The starting design is a 68-residue minibinder that lays one strand and one helix against its target, an ATP-binding protein from Actinomadura.

Target sequence: MVEMLPLVAEVGSVAVGRRWLRDVLEPEFGEGHPKVDDTLQALSEVLTNAVLYGTGRHVRVTCTVDGDGAEVAVHNDGRAGGMRPQRQNAAPDAEGGRGLDLVAAFSDQWGIKLIPPDEVKVWFRVRFA

Starting binder sequence: MRLFKVVEKDDIEVVPVGPKFDPDALRKVYRIVKSVKAKGLSHEEMAEEIYKNLKEEFGDLVTLINLN

Predicted structure:
């Protein structure tokens, strides 16, 4: 099963992506599943980075559910249309992030892929079993 | 210590080897990839530039794997 959500590359879209991903994962793995919240937090980190450091006007979030796991990815367009995304004044605050807590939430791997001509994909995998 | 692996094919992929997801490492890798992509380099040039920046950031824990 593959689900996709297109978003505008702006800070407000992070909350939209989290709600969307919850609606994708909870039917598959159980309402209130503890790893769902951890997965949403990881998406927040990836999506925030895409909004603040990406060059496109849009991002896409994908979730591929396969067995007892899922791959979540964020795709930046990297659009070179002469303008960068609007500068965000909200400071990205990763200070309070607990890297060890997020590491404990992931059972597999993560990566970044440059897909020609201009797409950047950031992905991570979680197992819910 | 972490080992990062750059795989060259039709795409360029940076895959951490070692401990699980680390948000600080992700931000650093994403920043490096974005910076290199903005230079408009060829695939081979991008792979070399990404490797150089990763090695500068993470030291001897980074290696480049040739797929030929």
């Amino acid at each position: 099963m593959v689900e996709m959500l297109p978003l505008v590359a702006e800070v407000g879209s992070v909350a939209v992506g989290r709600r969307w991903l919850r609606d994708v994962l909870e039917p598959e793995f159980g309402e209130g599943h503890p790893k769902v919240d951890d997965t949403l937090q990881a998406l927040s980190e990836v999506l925030t980075n895409a909004v603040l450091y990406g060059t496109g006007r849009h991002v896409r979030v994908t979730c591929t559910v396969d067995g007892d796991g899922a791959e979540v990815a964020v795709h930046n367009d990297g659009r070179a249309g002469g303008m960068r995304p609007q500068r965000q004044n909200a400071a990205p605050d990763a200070e309070g992030g607990r890297g060890l807590d997020l590491v404990a939430a992931f059972s597999d791997q993560w990566g970044i892929k440059l897909i020609p001509p201009d797409e950047v994909k950031v992905w991570f995998r979680v197992r819910f079993a | 210590m972490r080992l990062f692996k750059v795989v060259e094919k039709d795409d360029i992929e940076v895959v951490p080897v070692g401990p699980k997801f680390d948000p600080d490492a992700l931000r650093k890798v994403y920043r490096i990839v974005k910076s290199v992509k903005a230079k408009g380099l060829s695939h081979e040039e991008m792979a070399e530039e990404i490797y150089k920046n990763l090695k500068e950031e993470f030291g001897d824990l980074v290696t480049l794997i040739n797929l030929n």

Every structure and binding effect described here is predicted by computation, not measured.

The binder's second strand pairs with a target strand, Ile12 and Val14 forming backbone hydrogen bonds with target Leu114 and Ile112. Along the binder's first helix, Leu26, Val29 and Tyr30 cover a largely hydrophobic patch that includes target Trp110, Ile112 and Val122. Below, residues belong to the binder unless marked as the target's. Each trial mutates the incumbent, the best design so far.

## Trial 1

After V33W, K34L and M46I, the binder is predicted to match the incumbent in affinity. Trp33 keeps valine's contact with target Leu114 and also reaches target Val120. Leu34 rests on target Tyr53 instead of Thr55, while position 46 stays off the interface. The extra hydrophobic bulk brings no net benefit, and the starting design stays.

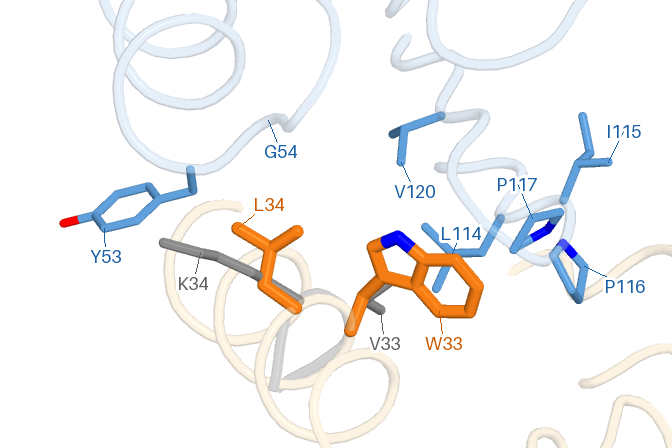
V33W and K34L near target Tyr53, Leu114 and Val120, with old side chains gray, new ones orange and target residues blue. In every panel, a dashed line is a polar contact in that particular model; only those that persist from model to model count as bonds in the text.

## Trial 2

The D11S, R27E, K34V variant looks like a worse binder in the prediction and is dropped. Asp11 had formed a salt bridge with target Lys113, Arg27 had grazed target Asn49, and Lys34 had touched target Thr55. The variant cannot be placed reliably, so its contacts are unknown. Charge reversal at 27 or valine's poor fit to helices could contribute.

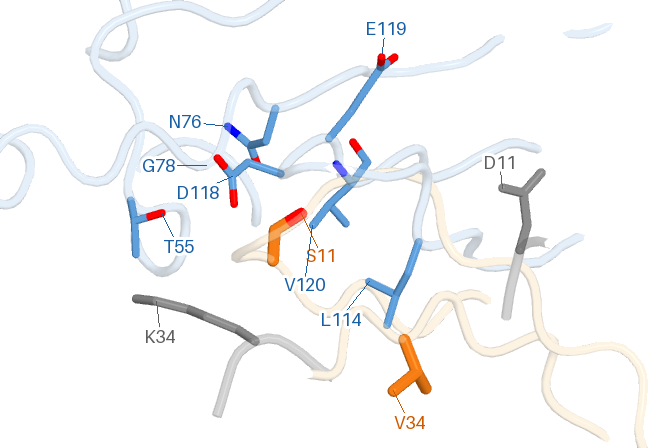
D11S and K34V, shown with target Thr55, Leu114 and Asp118.

## Trial 3

Put simply, V15S is expected to make the binder stick just as before. Valine only brushes target Trp110, and serine does likewise, suggesting that little depends on this side chain. The incumbent stands.

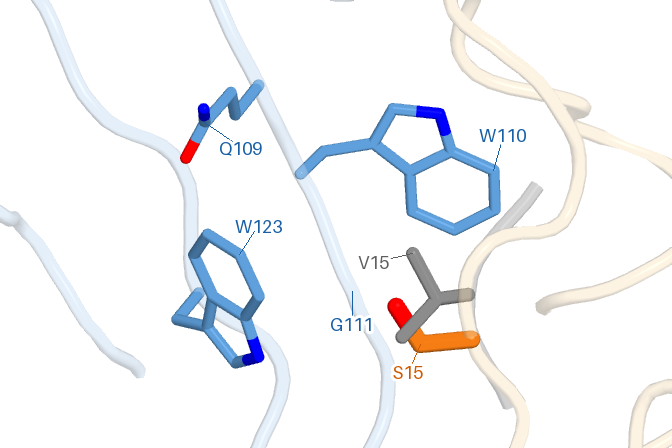
V15S beside target Gln109, Trp110 and Trp123.

## Trial 4

With K34R, H43L and M46K, predicted binding improves. Arg34 keeps lysine's contact with target Thr55, lies against target Tyr53 and hydrogen-bonds to its backbone, a plausible benefit of arginine's longer reach and flat polar tip. Leu43 replaces histidine against the nonpolar target Pro116, and Lys46 just reaches target Leu114 and Pro117. The credit cannot be divided, and all three mutations enter the new incumbent.

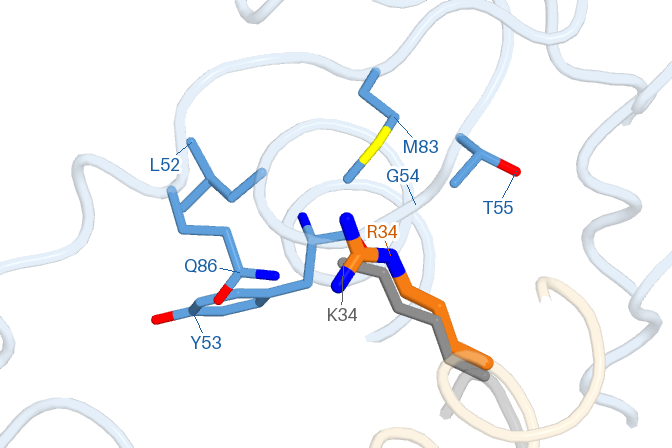
K34R beside target Tyr53 and Thr55.

## Trial 5

D11N, V29Q and K46I leave a far weaker binder by prediction, with no dependable pose, and are discarded. Val29 had packed against target Ile112, so polar glutamine in that hydrophobic spot is a reasonable suspect. However, the charges of Asp11, paired with target Lys113, and peripheral Lys46 disappear too.

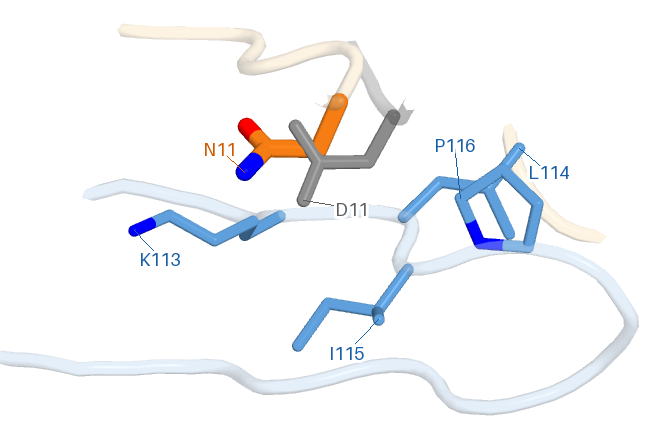
D11N near target Lys113 and Ile115.

## Trial 6

After D11N, V14A and R27Q, the binder shows a computed loss in affinity, and the incumbent stays. The complex is too uncertain to read. Alanine can still make backbone hydrogen bonds, but it favors strands less than valine and may loosen the pairing with target Ile112. The mutations also remove the charges that paired with target Lys113 and Asp93.

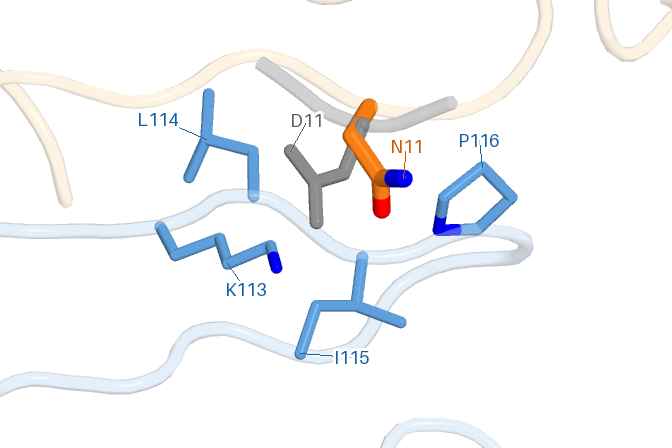
D11N with target Lys113, Leu114 and Ile115.

## Trial 7

The R27T variant looks neither better nor worse in the model and is not kept. Arginine's salt bridge with target Asp93 gives way to a hydrogen bond with target Asn49 and packing against target Tyr53. That salt bridge therefore seems replaceable.

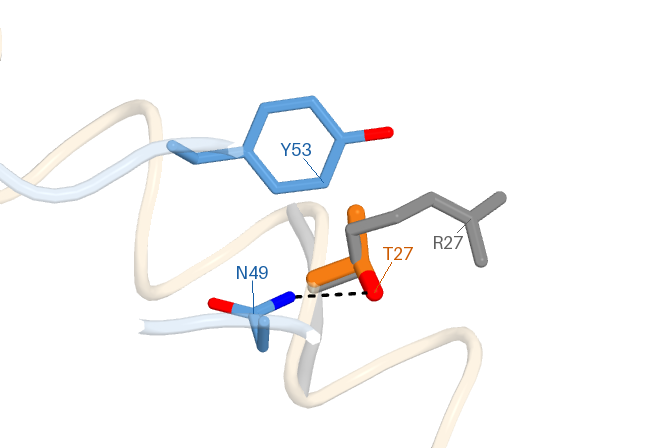
R27T near target Asn49 and Tyr53.

## Trial 8

V15F, L26Y and R34M are predicted to leave the binder sticking about as tightly, so the incumbent remains. Tyr26 preserves leucine's packing against target Leu100, Trp110 and Ile112, and adds a hydrogen bond to target Asn49. Met34 loses the hydrogen bond to target Tyr53 but touches target Thr55 and Val120, while Phe15 stays marginal. Gains and losses may cancel.

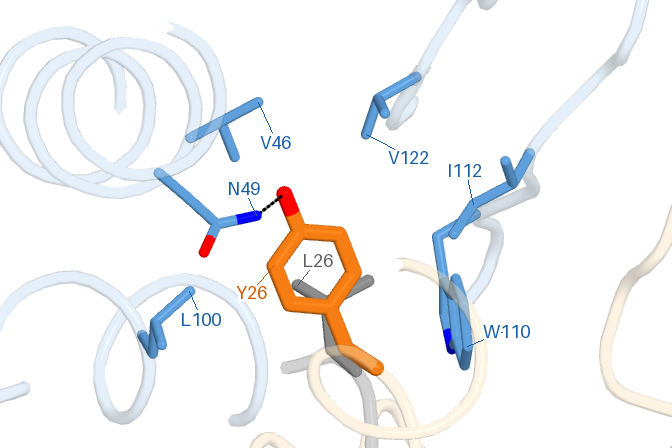
L26Y among target Asn49, Leu100, Trp110 and Ile112.

## Trial 9

With F4Q, L26Y and R34P, predicted binding suffers greatly, and no credible pose emerges. Tyr26 was tolerated in the previous trial, which points toward the other mutations. Gln4 removes an aromatic ring from target Trp110. Pro34 cannot make arginine's hydrogen bond to target Tyr53 and probably distorts the helix. None is retained.

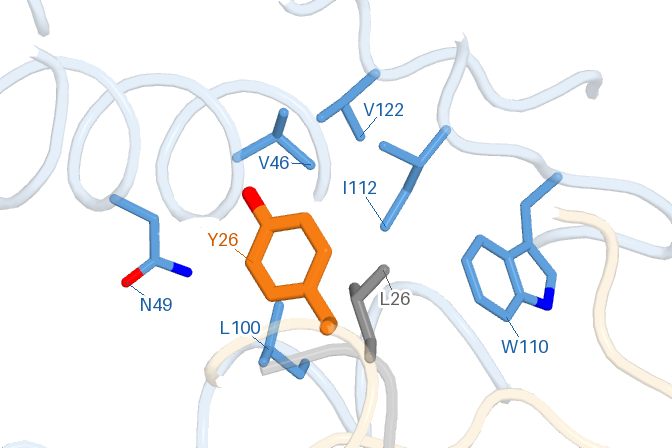
L26Y with target Val46, Trp110 and Val122.

## Trial 10

I12L leaves a much weaker binder in the calculation and is rejected. Ile12 both packs against target Leu114 and pairs with its backbone, whereas the variant has no trustworthy placement. Leucine is the same size but branches farther from the backbone, so isoleucine's shape and preference for strands probably matter here.

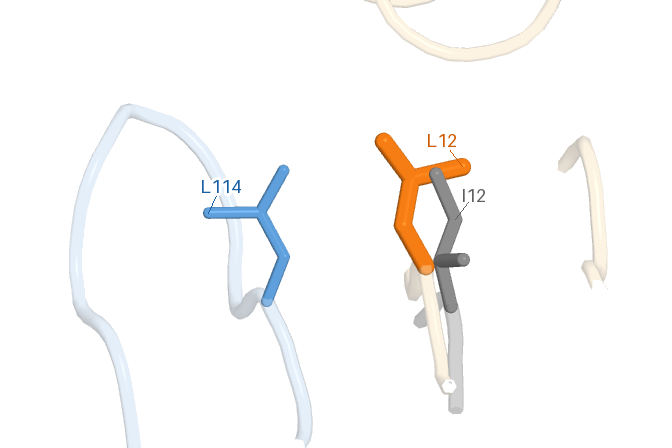
I12L beside target Leu114.

## Trial 11

After R27I, L43F and I50M, the binder is expected to lose affinity, so the incumbent holds. Arg27 had paired with target Asp93, Leu43 had rested on target Pro116, and Ile50 had skimmed target Leu114. Phenylalanine might crowd the proline, or methionine unsettle the binder's own packing, but without a reliable pose the cause stays open.

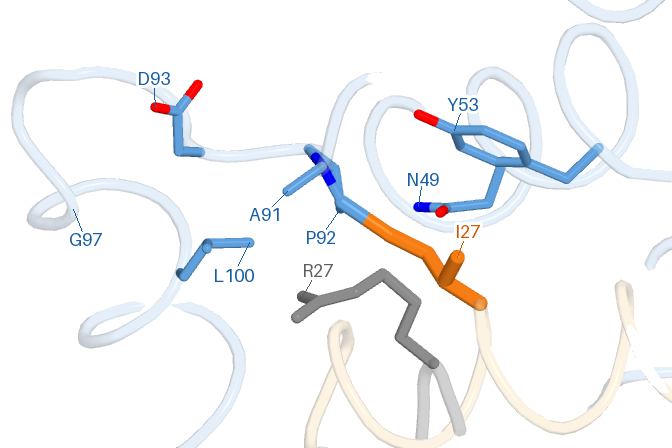
R27I near target Asn49, Tyr53 and Asp93.

## Trial 12

The F21Y variant looks like a far better binder in the prediction and becomes the incumbent. Phenylalanine had touched target Trp110, yet tyrosine makes no consistent target contact. Instead, Lys20 gains hydrogen bonds to the backbone of target Ala104 and Ser107, and Leu26 reaches target Val103, while Tyr30 loses contact with target Tyr53 and Asn76. The added hydroxyl may act indirectly, by resettling the loop.

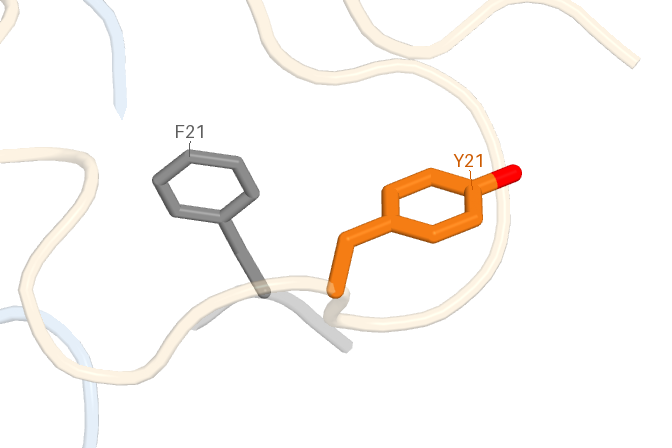
F21Y, with no target residue close enough to draw.

## Trial 13

Put simply, D11S, D24S and L61E make the modelled binder stick more tightly, and all are carried forward. Ser11 still touches target Lys113 and Ile115, so the lost salt bridge is evidently dispensable. Ser24 removes a negative charge near target Asp101, perhaps easing repulsion. Glu61, like leucine before it, is off the interface. Elsewhere, Tyr30 gains a hydrogen bond to the backbone of target Asn49.

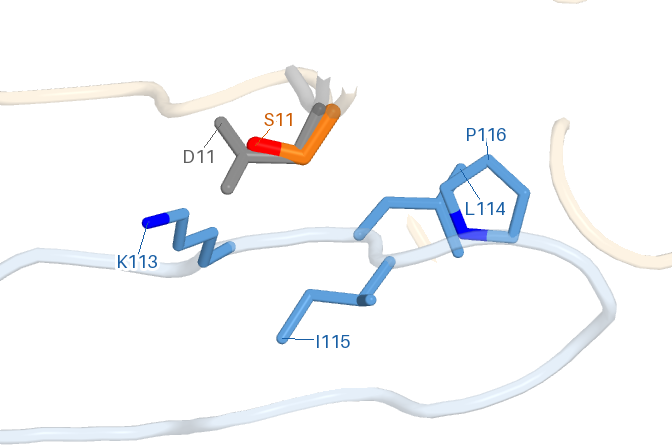
D11S beside target Lys113 and Ile115.

## Trial 14

With E8L, Y21F and D22E, computed binding improves, giving a new incumbent. None of these positions holds a steady target contact before or after, so the contacts explain little. Pro23 now meets target Asp101 and Ala105, while Lys20 loses its hydrogen bond to target Ala104. Phenylalanine's return shows that Tyr21 is not required in this setting.

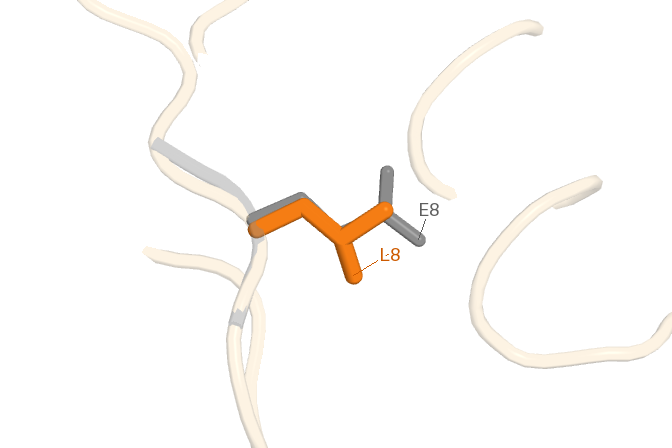
E8L, with no target residue near enough to show.

## Trial 15

S11E leaves an equally good binder by prediction and is not adopted. Glutamate keeps serine's contacts and restores a salt bridge with target Lys113. As is common on protein surfaces, the cost of shedding water may offset the attraction.

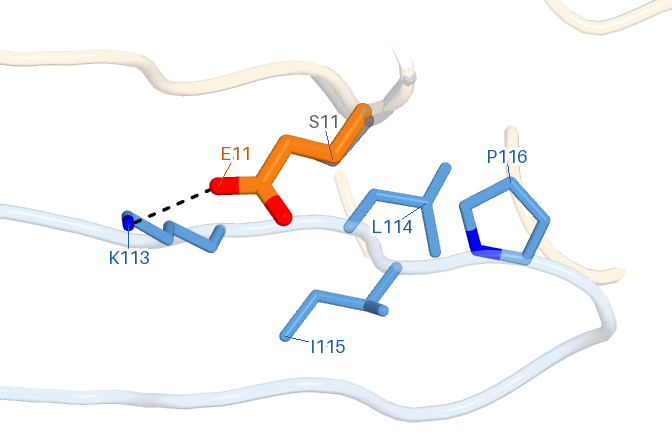
S11E next to target Lys113 and Ile115.

## Trial 16

After V6E, R27K and K37M, the binder shows a large predicted loss in affinity, and the incumbent stays. In that design Arg27 forms salt bridges with target Glu95 and Asp101; Lys27 instead contacts target Asn49 and Tyr53. Met37 retains lysine's packing but loses the positive charge beside target Asp118. Glu6, like valine, is off the interface, though it could disturb the fold. The pose shifts, separating Phe4 from target Trp110 and undoing Ile12's packing against target Leu114, but no single mutation can be blamed.

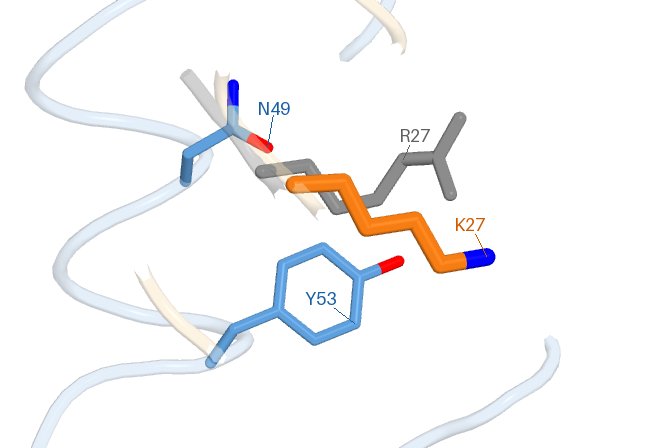
R27K near target Asn49 and Tyr53.

## What the target favors

The best design comes from trial 14 and is predicted to bind far better than the start, with a confidently modelled interface. It carries E8L, D11S, D22E, D24S, K34R, H43L, M46K and L61E.

Final binder sequence: MRLFKVVLKDSIEVVPVGPKFEPSALRKVYRIVRSVKAKGLSLEEKAEEIYKNLKEEFGDEVTLINLN

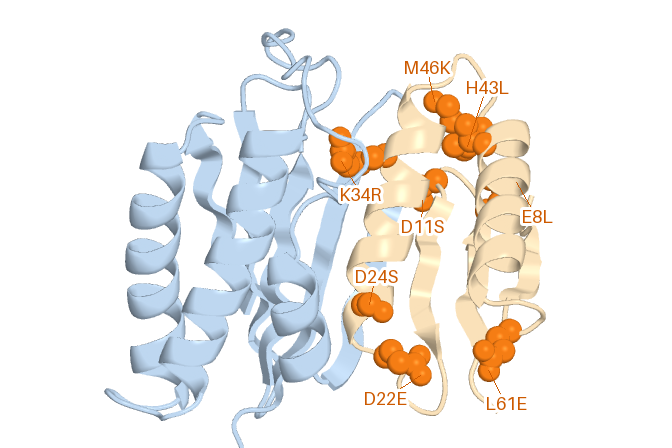
The final complex, with the target pale blue, the binder pale orange and side chains that differ from the start as orange spheres.

The predictions favor a strand paired with target Ile112 and Leu114, with isoleucine at 12 and probably valine at 14. Beside it, they favor hydrophobic or aromatic side chains at 4, 26, 29, 30 and 33, covering target Leu100, Trp110, Ile112 and Val122. At the rim, the best design uses Lys20 against the backbone of target Ala105 and Ser107, Arg27 near target Glu95 and Asp101, Arg34 on target Tyr53, Lys37 beside target Asp118 and Leu43 on target Pro116, though these are not individually shown to be necessary. Positions 11 and 15 tolerate variety, and extra bulk or an extra salt bridge need not help.

The clearest thing to avoid is leucine at 12. On the weaker evidence of combined mutations, the predictions also discourage glutamine on the hydrophobic patch, alanine at 14 and proline within the contact helix.